Designing a minibinder against holo-ACP synthase

The target is holo-ACP synthase from a Chloroflexota bacterium, possibly a single domain of the protein: MPQPSGWGAGNTRQTKSPVTQHMDRLEVRTGIDLVRLAEFQHSLQDGGEALLRRLFHPSEVQGASVERLAGIFAAKEAAYKALSLPKGDWHVIEIRYTPDGKPSLAFGPEYDASRVVSCDLSISHHGEYVVASVVALLRA

The starting binder is an 88-residue miniprotein: GVDVSKLTFDELAERFKSEKAREKFKKILEKYGFPMEDLDAEDAAFMLFGMTRPMPSRPYTEGMTDEQKEKFKEDAQKMIEEIDKENQ

Predicted starting complex, target first:
């Protein structure tokens, strides 16, 4: 038996319960992506500035090492999987870093993030690989 | 001949300035489930570049089997050889 949350639940005393909104369901979505640094670096070398512009915002490129760019790419791919973003549109997501180096994910204005309650991200690098994980909490 | 998976983005874009080359590529894309209404030279270059390399192939090749990916690379290689012969 689900716990009555003080419903009220199941009875809508219409209007007197002020802000009792029925958020019946929250969804947890995840995505993960693994990037091999050598392959990523070779693609950047062969793709040049044109590839950089298609994959990254200028803010993500400025001052970034190949390892950081690979992490940003992995993060975008992980976000794509978690949020079902449009295929091939790497600009709908921007990865930003706090002064202490923690990455965060920002949505561009063209993405409707109204259902996103929370979204967090982690990036790790070891050896030849970079991995990114995204967890999102969405309203149903 | 030139290995399609070793061509740079700019080298691919140069080849796809030809409308005939872009039409050949559109036929390959249709065969593999990616019909395109419009395909300019840089878009064609980006797609072929990404589909013949480990990165950034994933949005385009995620649903393809390894056999399909290999056949795509073979078709793309043959197309590039045809384009280059026509330009000699």
């Amino acid at each position: 038996m689900p716990q009555p949350s003080g419903w009220g639940a199941g009875n809508t005393r219409q209007t007197k319960s002020p802000v009792t909104q029925h958020m019946d369901r929250l969804e947890v979505r995840t995505g993960i992506d693994l990037v091999r640094l050598a392959e990523f670096q070779h693609s950047l070398q062969d793709g040049g500035e044109a590839l950089l512009r298609r994959l990254f915002h200028p803010s993500e490129v400025q001052g970034a090492s190949v390892e950081r760019l690979a992490g940003i790419f992995a993060a975008k791919e992980a976000a794509y999987k978690a949020l079902s973003l449009p295929k091939g549109d790497w600009h709908v997501i921007e990865i930003r870093y706090t002064p202490d180096g923690k990455p965060s994910l920002a949505f561009g204005p063209e993405y409707d993030a109204s259902r996103v309650v929370s979204c967090d991200l982690s990036i790790s690098h070891h050896g030849e690989y970079v991995v990114a994980s995204v967890v999102a909490l969405l309203r149903a | 001949g030139v290995d399609v998976s070793k061509l740079t983005f700019d080298e691919l874009a140069e080849r796809f300035k030809s409308e005939k080359a872009r039409e050949k590529f559109k036929k390959i894309l249709e065969k593999y489930g990616f019909p395109m209404e419009d395909l300019d030279a840089e878009d064609a270059a980006f797609m072929l570049f990404g589909m013949t390399r480990p990165m950034p192939s994933r949005p385009y090749t995620e649903g393809m089997t390894d056999e399909q990916k290999e056949k795509f690379k073979e078709d793309a290689q043959k197309m590039i050889e045809e384009i280059d012969k026509e330009n000699q």

The site is mostly helical and mixes hydrophobic target residues, such as Leu51, Phe73 and Trp90, with charged ones, such as Asp46, Arg54 and Lys87. The binder faces it with the start of its first helix, its third helix and the loop that follows. All structures here are computed, and every verdict on binding is a prediction drawn from a modeled interface, not a measurement. Each candidate is built from, and compared with, the running best, initially the starting binder.

Does the F46Y+F49I+P54Y variant lose affinity for the target? Yes, a large loss is predicted. In the binder's third helix, Phe46 rests against target Leu51, Arg54 and Trp90, while Phe49 covers target Ser43, Asp46, Gly47 and Leu51. In the binder's loop, Pro54 meets target Glu39. The candidate has no reliable bound structure. An added hydroxyl, a missing ring or a looser loop could each be responsible.

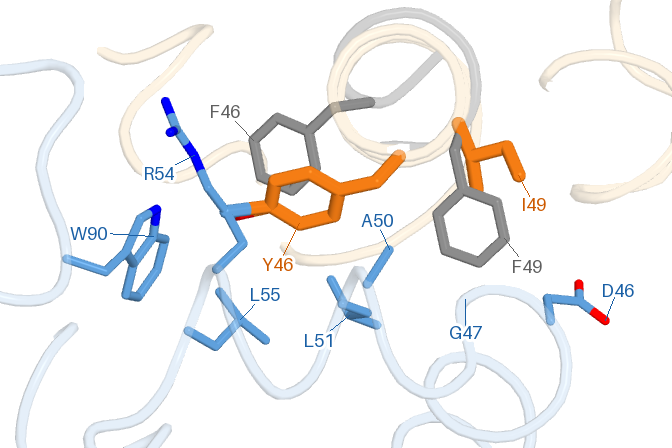
F46Y and F49I, with old side chains gray, new ones orange and target residues, including Leu51, Arg54 and Trp90, blue. Dashes in these pictures mark polar contacts in a single prediction; some don't hold up in repeat predictions, and the text doesn't count them.

What would you expect D43I+F49L to do to the strength of binding, if anything? It is predicted to weaken it greatly. Binder Asp43, in the third helix, forms a salt bridge with target Arg54 that isoleucine cannot make, and leucine lacks the broad face of Phe49. Either loss may explain why the candidate cannot be placed with confidence.

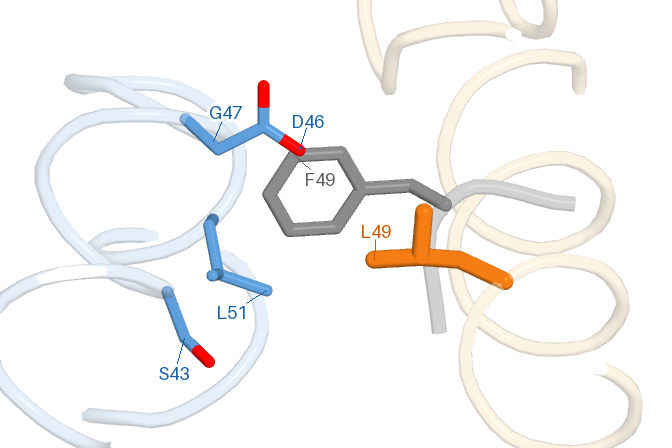
F49L beside target Ser43, Asp46, Gly47 and Leu51.

Will the target be bound less tightly after T61P? No, about equally tightly in the prediction. Neither threonine nor proline at this binder loop position keeps steady contact with the target. Binder Pro59 loses its contact with target Trp90 at little apparent cost, and the substitution is not kept.

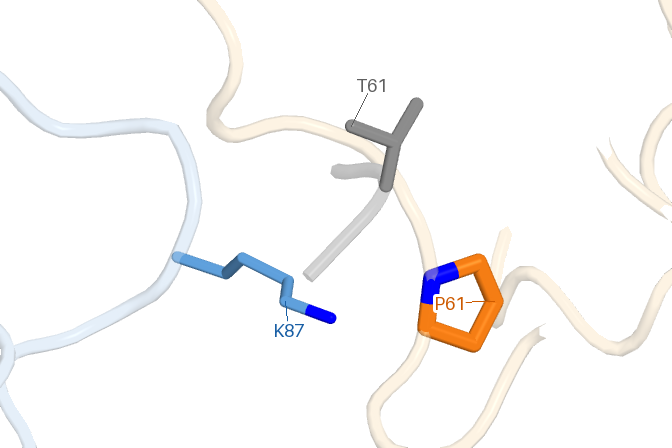
T61P near target Lys87, with the old binder laid onto the new pose.

Is S57L+R58A something you would regret ordering, binding-wise? No, it improves predicted binding. In the binder's loop, Ser57 has no steady partner and Arg58 only grazes target Phe73 and Glu77. The new Leu57 lies against target Phe73 and Trp90, the backbone of Ala58 hydrogen-bonds to target Glu77, and binder Tyr60 also reaches Trp90. Covering aromatic surface with leucine plausibly helps, though the substitutions are not tested separately. Both enter the running best.

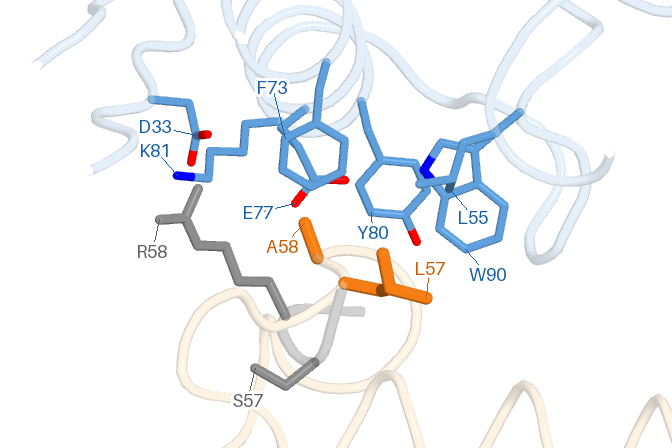
S57L+R58A among target residues including Phe73, Glu77 and Trp90.

Does the F9R+A58K+P59F variant lose affinity? Yes, computed affinity falls sharply. Binder Phe9, in the first helix, sits against target Gly47 and Ala50 and shares a backbone hydrogen bond with Asp46. Binder Ala58 bonds to target Glu77, and binder Pro59 nestles against target Tyr80, Lys87 and Trp90. Long charged side chains or a bulky ring may fit these places poorly, but no dependable complex emerges to tell us which.

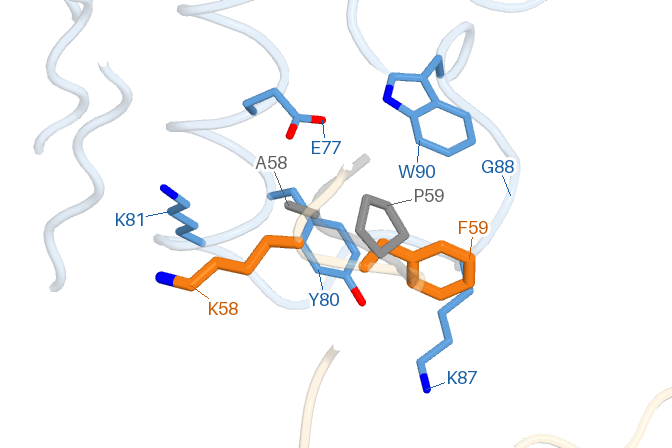
P59F and A58K near target Glu77, Tyr80, Lys87 and Trp90, with the variant laid onto the earlier design's pose.

What, if anything, should F46L+F49Y+P59L do to binding? The prediction is a severe weakening, with no trustworthy pose. Binder Phe46, which now also touches target Leu55, loses its ring, binder Phe49 gains a hydroxyl, and the loop gives up the rigidity of Pro59. Even such modest changes may spoil a close fit when they come together.

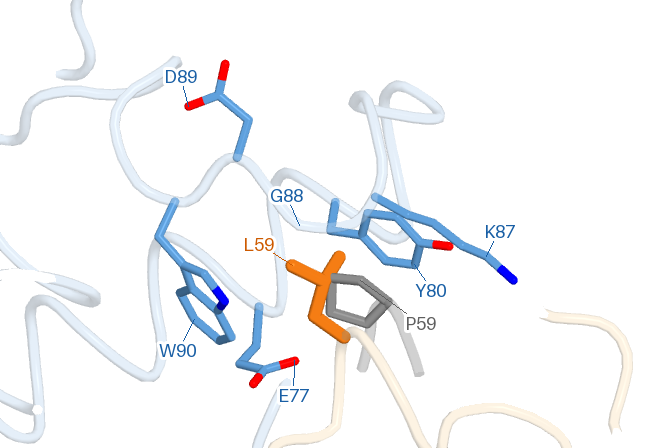
P59L beside target residues including Tyr80, Lys87 and Trp90.

Will the target be held less tightly after D43P+F49K? Yes, far less tightly, as modeled. Proline removes the charge that pairs with target Arg54 and may disturb the third helix, while lysine brings a charge to where Phe49 covers target Gly47 and Leu51. These are inferences from the old contacts, since the candidate's placement is uncertain.

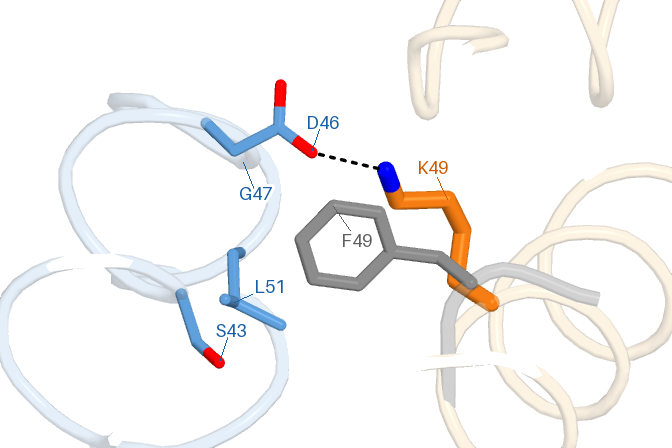
F49K facing target Ser43, Asp46, Gly47 and Leu51.

Would you regret ordering E42K+D43K? Probably, as predicted binding gets much worse. In the binder's third helix, Glu42 brushes target Arg54 and Asp43 forms the salt bridge with it. Lysines would put positive charge opposite that arginine, so repulsion is a likely reason no convincing complex appears.

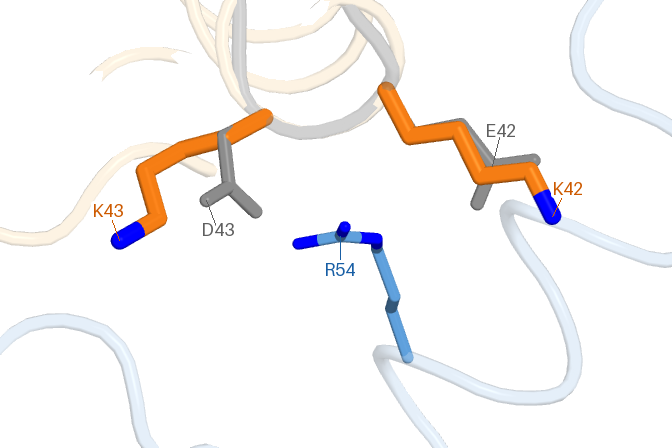
E42K+D43K opposite target Arg54, with the variant laid onto the earlier design's pose.

Does E42W+M55S cost the binder affinity? Yes, it is predicted to cost a great deal. Met55, in the binder's loop, lies against target Phe40, Ser43 and Phe73, and serine is probably too short to fill that space. Tryptophan meanwhile replaces an acid near target Arg54 with bulk. Lacking a reliable structure, we cannot divide the blame.

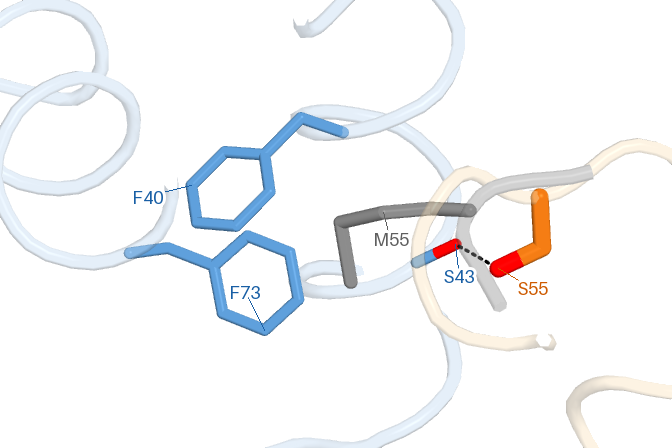
M55S beside target Phe40, Ser43 and Phe73.

What would you expect A58Y to do to binding strength? Next to nothing, according to the prediction. Binder Tyr58 keeps the backbone bond to target Glu77 and adds contact with Tyr80 and Lys81. However, binder Met55 parts from target Ser43, and binder Tyr60 from target Trp90. The gains and losses may cancel, and the running best keeps alanine.

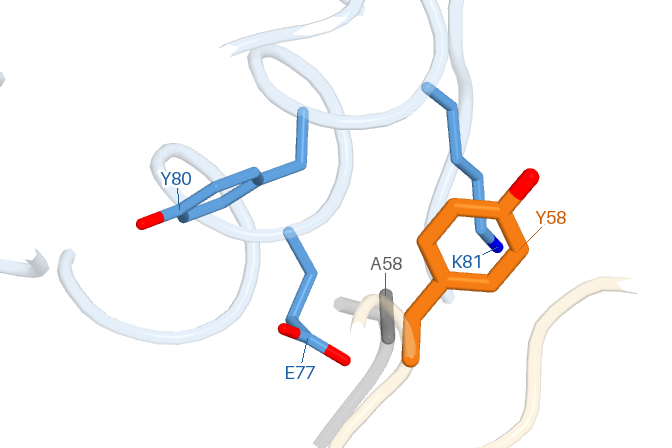
A58Y with target Glu77, Tyr80 and Lys81.

Will the target be bound less tightly after M55H+T61P+E62D? No, it is predicted to be bound more tightly. Binder His55 stays against target Phe73 and makes hydrogen bonds that methionine does not, to Asp33 and the backbone of Leu34 in a target strand. Farther along the loop, Asp62 forms a salt bridge with target Lys87, whereas Glu62 only skims target Lys81. Binder Pro61 just grazes Lys87.

Other contacts shift too. Binder Leu57 trades its packing against target Trp90 for Leu51 and Leu55, and binder Arg53 leaves its salt bridge with target Asp46 to lie against Ser43. The new polar pairings may drive the gain, but no substitution can be credited alone. All three are carried forward.

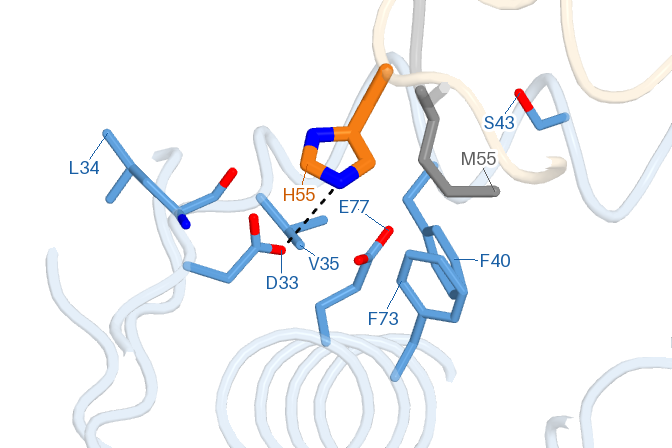
M55H among target residues including Asp33, Leu34 and Phe73.

Is E42Q+F49Y+L57A an order you would regret? Probably, because modeled binding becomes far worse. Alanine cannot match the reach of binder Leu57 toward target Leu51, Leu55 and Phe73. The candidate also neutralizes Glu42 near target Arg54 and again adds a hydroxyl to Phe49. Any of these could contribute to its lack of a well-defined pose.

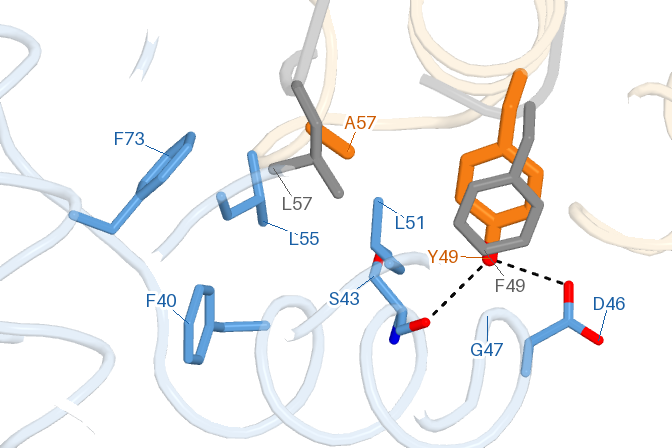
F49Y and L57A near target residues including Gly47, Leu51, Leu55 and Phe73.

Does the E42Q+F49N+P56Y variant lose affinity? Yes, the predicted loss is large, and its position on the target is unresolved. Small, polar asparagine seems a poor stand-in for binder Phe49. Binder Pro56 only lightly meets target Phe73 and Glu77, but it may shape the loop between His55 and Leu57. The lost charge at position 42 may matter as well.

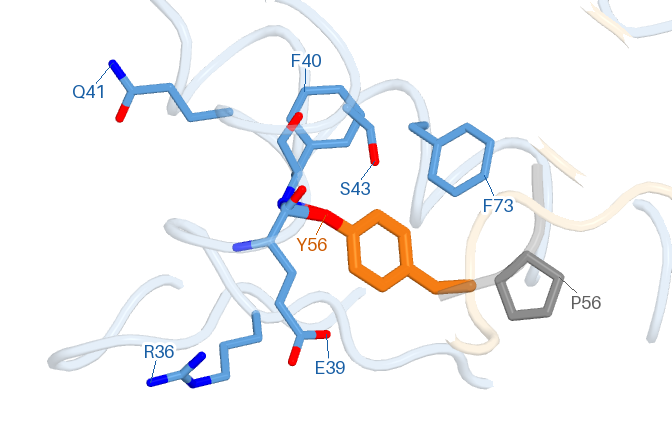
P56Y near target residues including Glu39, Phe40 and Phe73.

What do you expect F49M to do to binding, if anything? It greatly weakens predicted binding and leaves no credible complex. Here the change at binder position 49 stands alone. Methionine is hydrophobic but slender and flexible, which suggests that the target helix around Gly47, where no side chain projects, needs a flat ring to cover it.

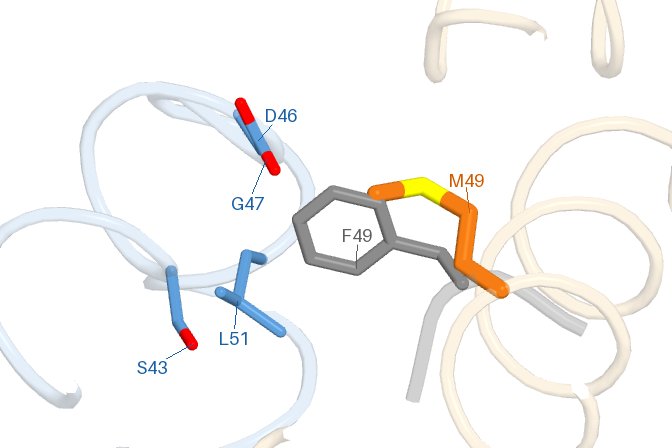
F49M against target Ser43, Asp46, Gly47 and Leu51.

Will binding be looser after F49K+L57F+P61A? Yes, it is computed to be much looser. Lysine again replaces the binder's ring over target Gly47, phenylalanine enlarges the side chain facing target Leu55 and Phe73, and alanine replaces a proline at the fringe near target Lys87. No pose can be trusted, but the previous candidate makes the loss of Phe49 the leading suspect.

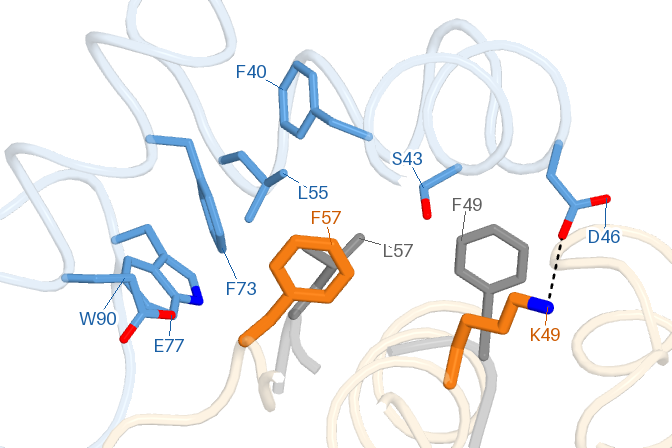
L57F and F49K with target residues including Ser43, Asp46, Leu55 and Phe73.

Would you regret ordering A58Y on the current running best? No, predicted binding improves, and the substitution is kept. In this version of the loop, binder Ala58 has no steady target contact. Tyr58 settles against target Gly88, and binder Phe9 gains contact with target Leu51. The same substitution is neutral in the earlier background, where it meets target Tyr80 and Lys81, so the intervening loop changes probably alter what the ring can reach.

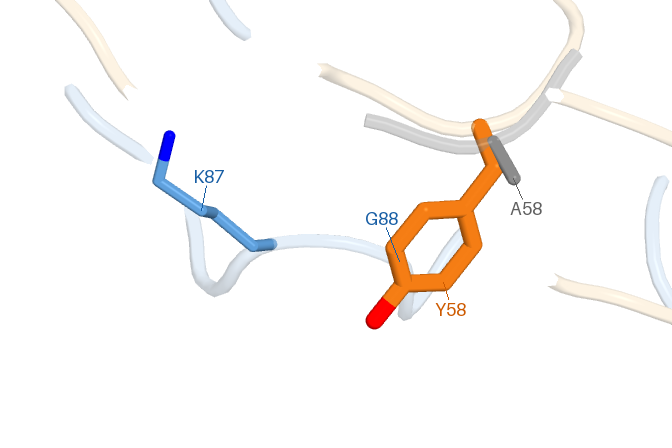
A58Y beside target Lys87 and Gly88.

Does the H55Q+L57F variant lose affinity for the target? Yes, predicted affinity is lost, and the running best stands. Binder Gln55 keeps the hydrogen bond to target Asp33 and the contact with Val35, and touches Phe73, but loses the bond to the Leu34 backbone. Binder Phe57 retains leucine's partners and adds target Ser43. The missing hydrogen bond or crowding by the larger ring may outweigh the added contact.

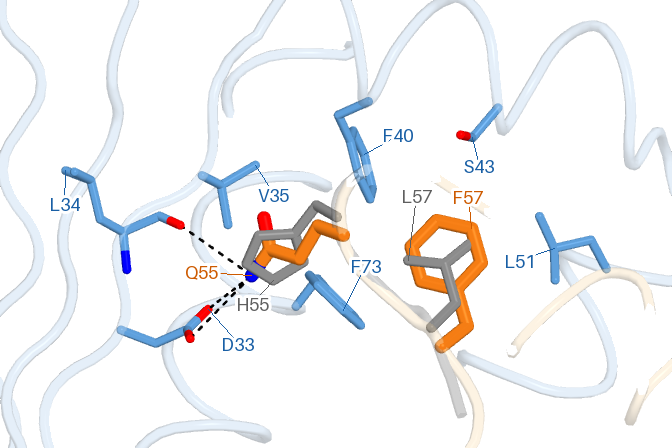
H55Q+L57F among target residues including Asp33, Leu34, Phe40 and Phe73.

The best design overall carries M55H+S57L+R58Y+T61P+E62D and is predicted to bind far better than the start, with a confidently modeled interface: GVDVSKLTFDELAERFKSEKAREKFKKILEKYGFPMEDLDAEDAAFMLFGMTRPHPLYPYPDGMTDEQKEKFKEDAQKMIEEIDKENQ

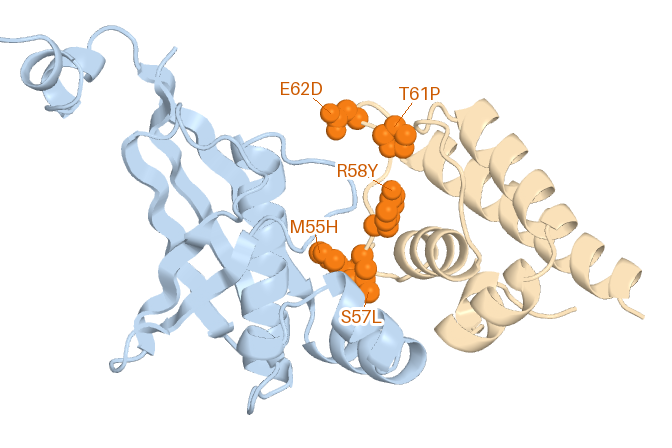
The whole final complex, with the target pale blue, the binder pale orange and side chains that differ from the start as orange spheres.

The predictions favor a binder that lays aromatic rings around target Gly47 and Leu51. The clearest case is binder Phe49, where even methionine fails, while Phe9 and Phe46 appear to support it but are changed only in combinations. Acidic side chains suit binder positions 42 and 43, which both finish in salt bridges with target Arg54, with Glu42 also pairing with target Arg53.

In the binder's loop, the predictions favor histidine at 55 to bond with target Asp33 and the Leu34 backbone, and leucine at 57 to fit among target Phe40, Leu51, Leu55 and Phe73. In that setting they also favor tyrosine at 58 beside target Gly88, with proline at 59 and aspartate at 62 engaging target Lys87. They argue against replacing Phe49, putting positive charge opposite target Arg54 and, on the weaker evidence of combined substitutions, shrinking the side chains at 55 and 57.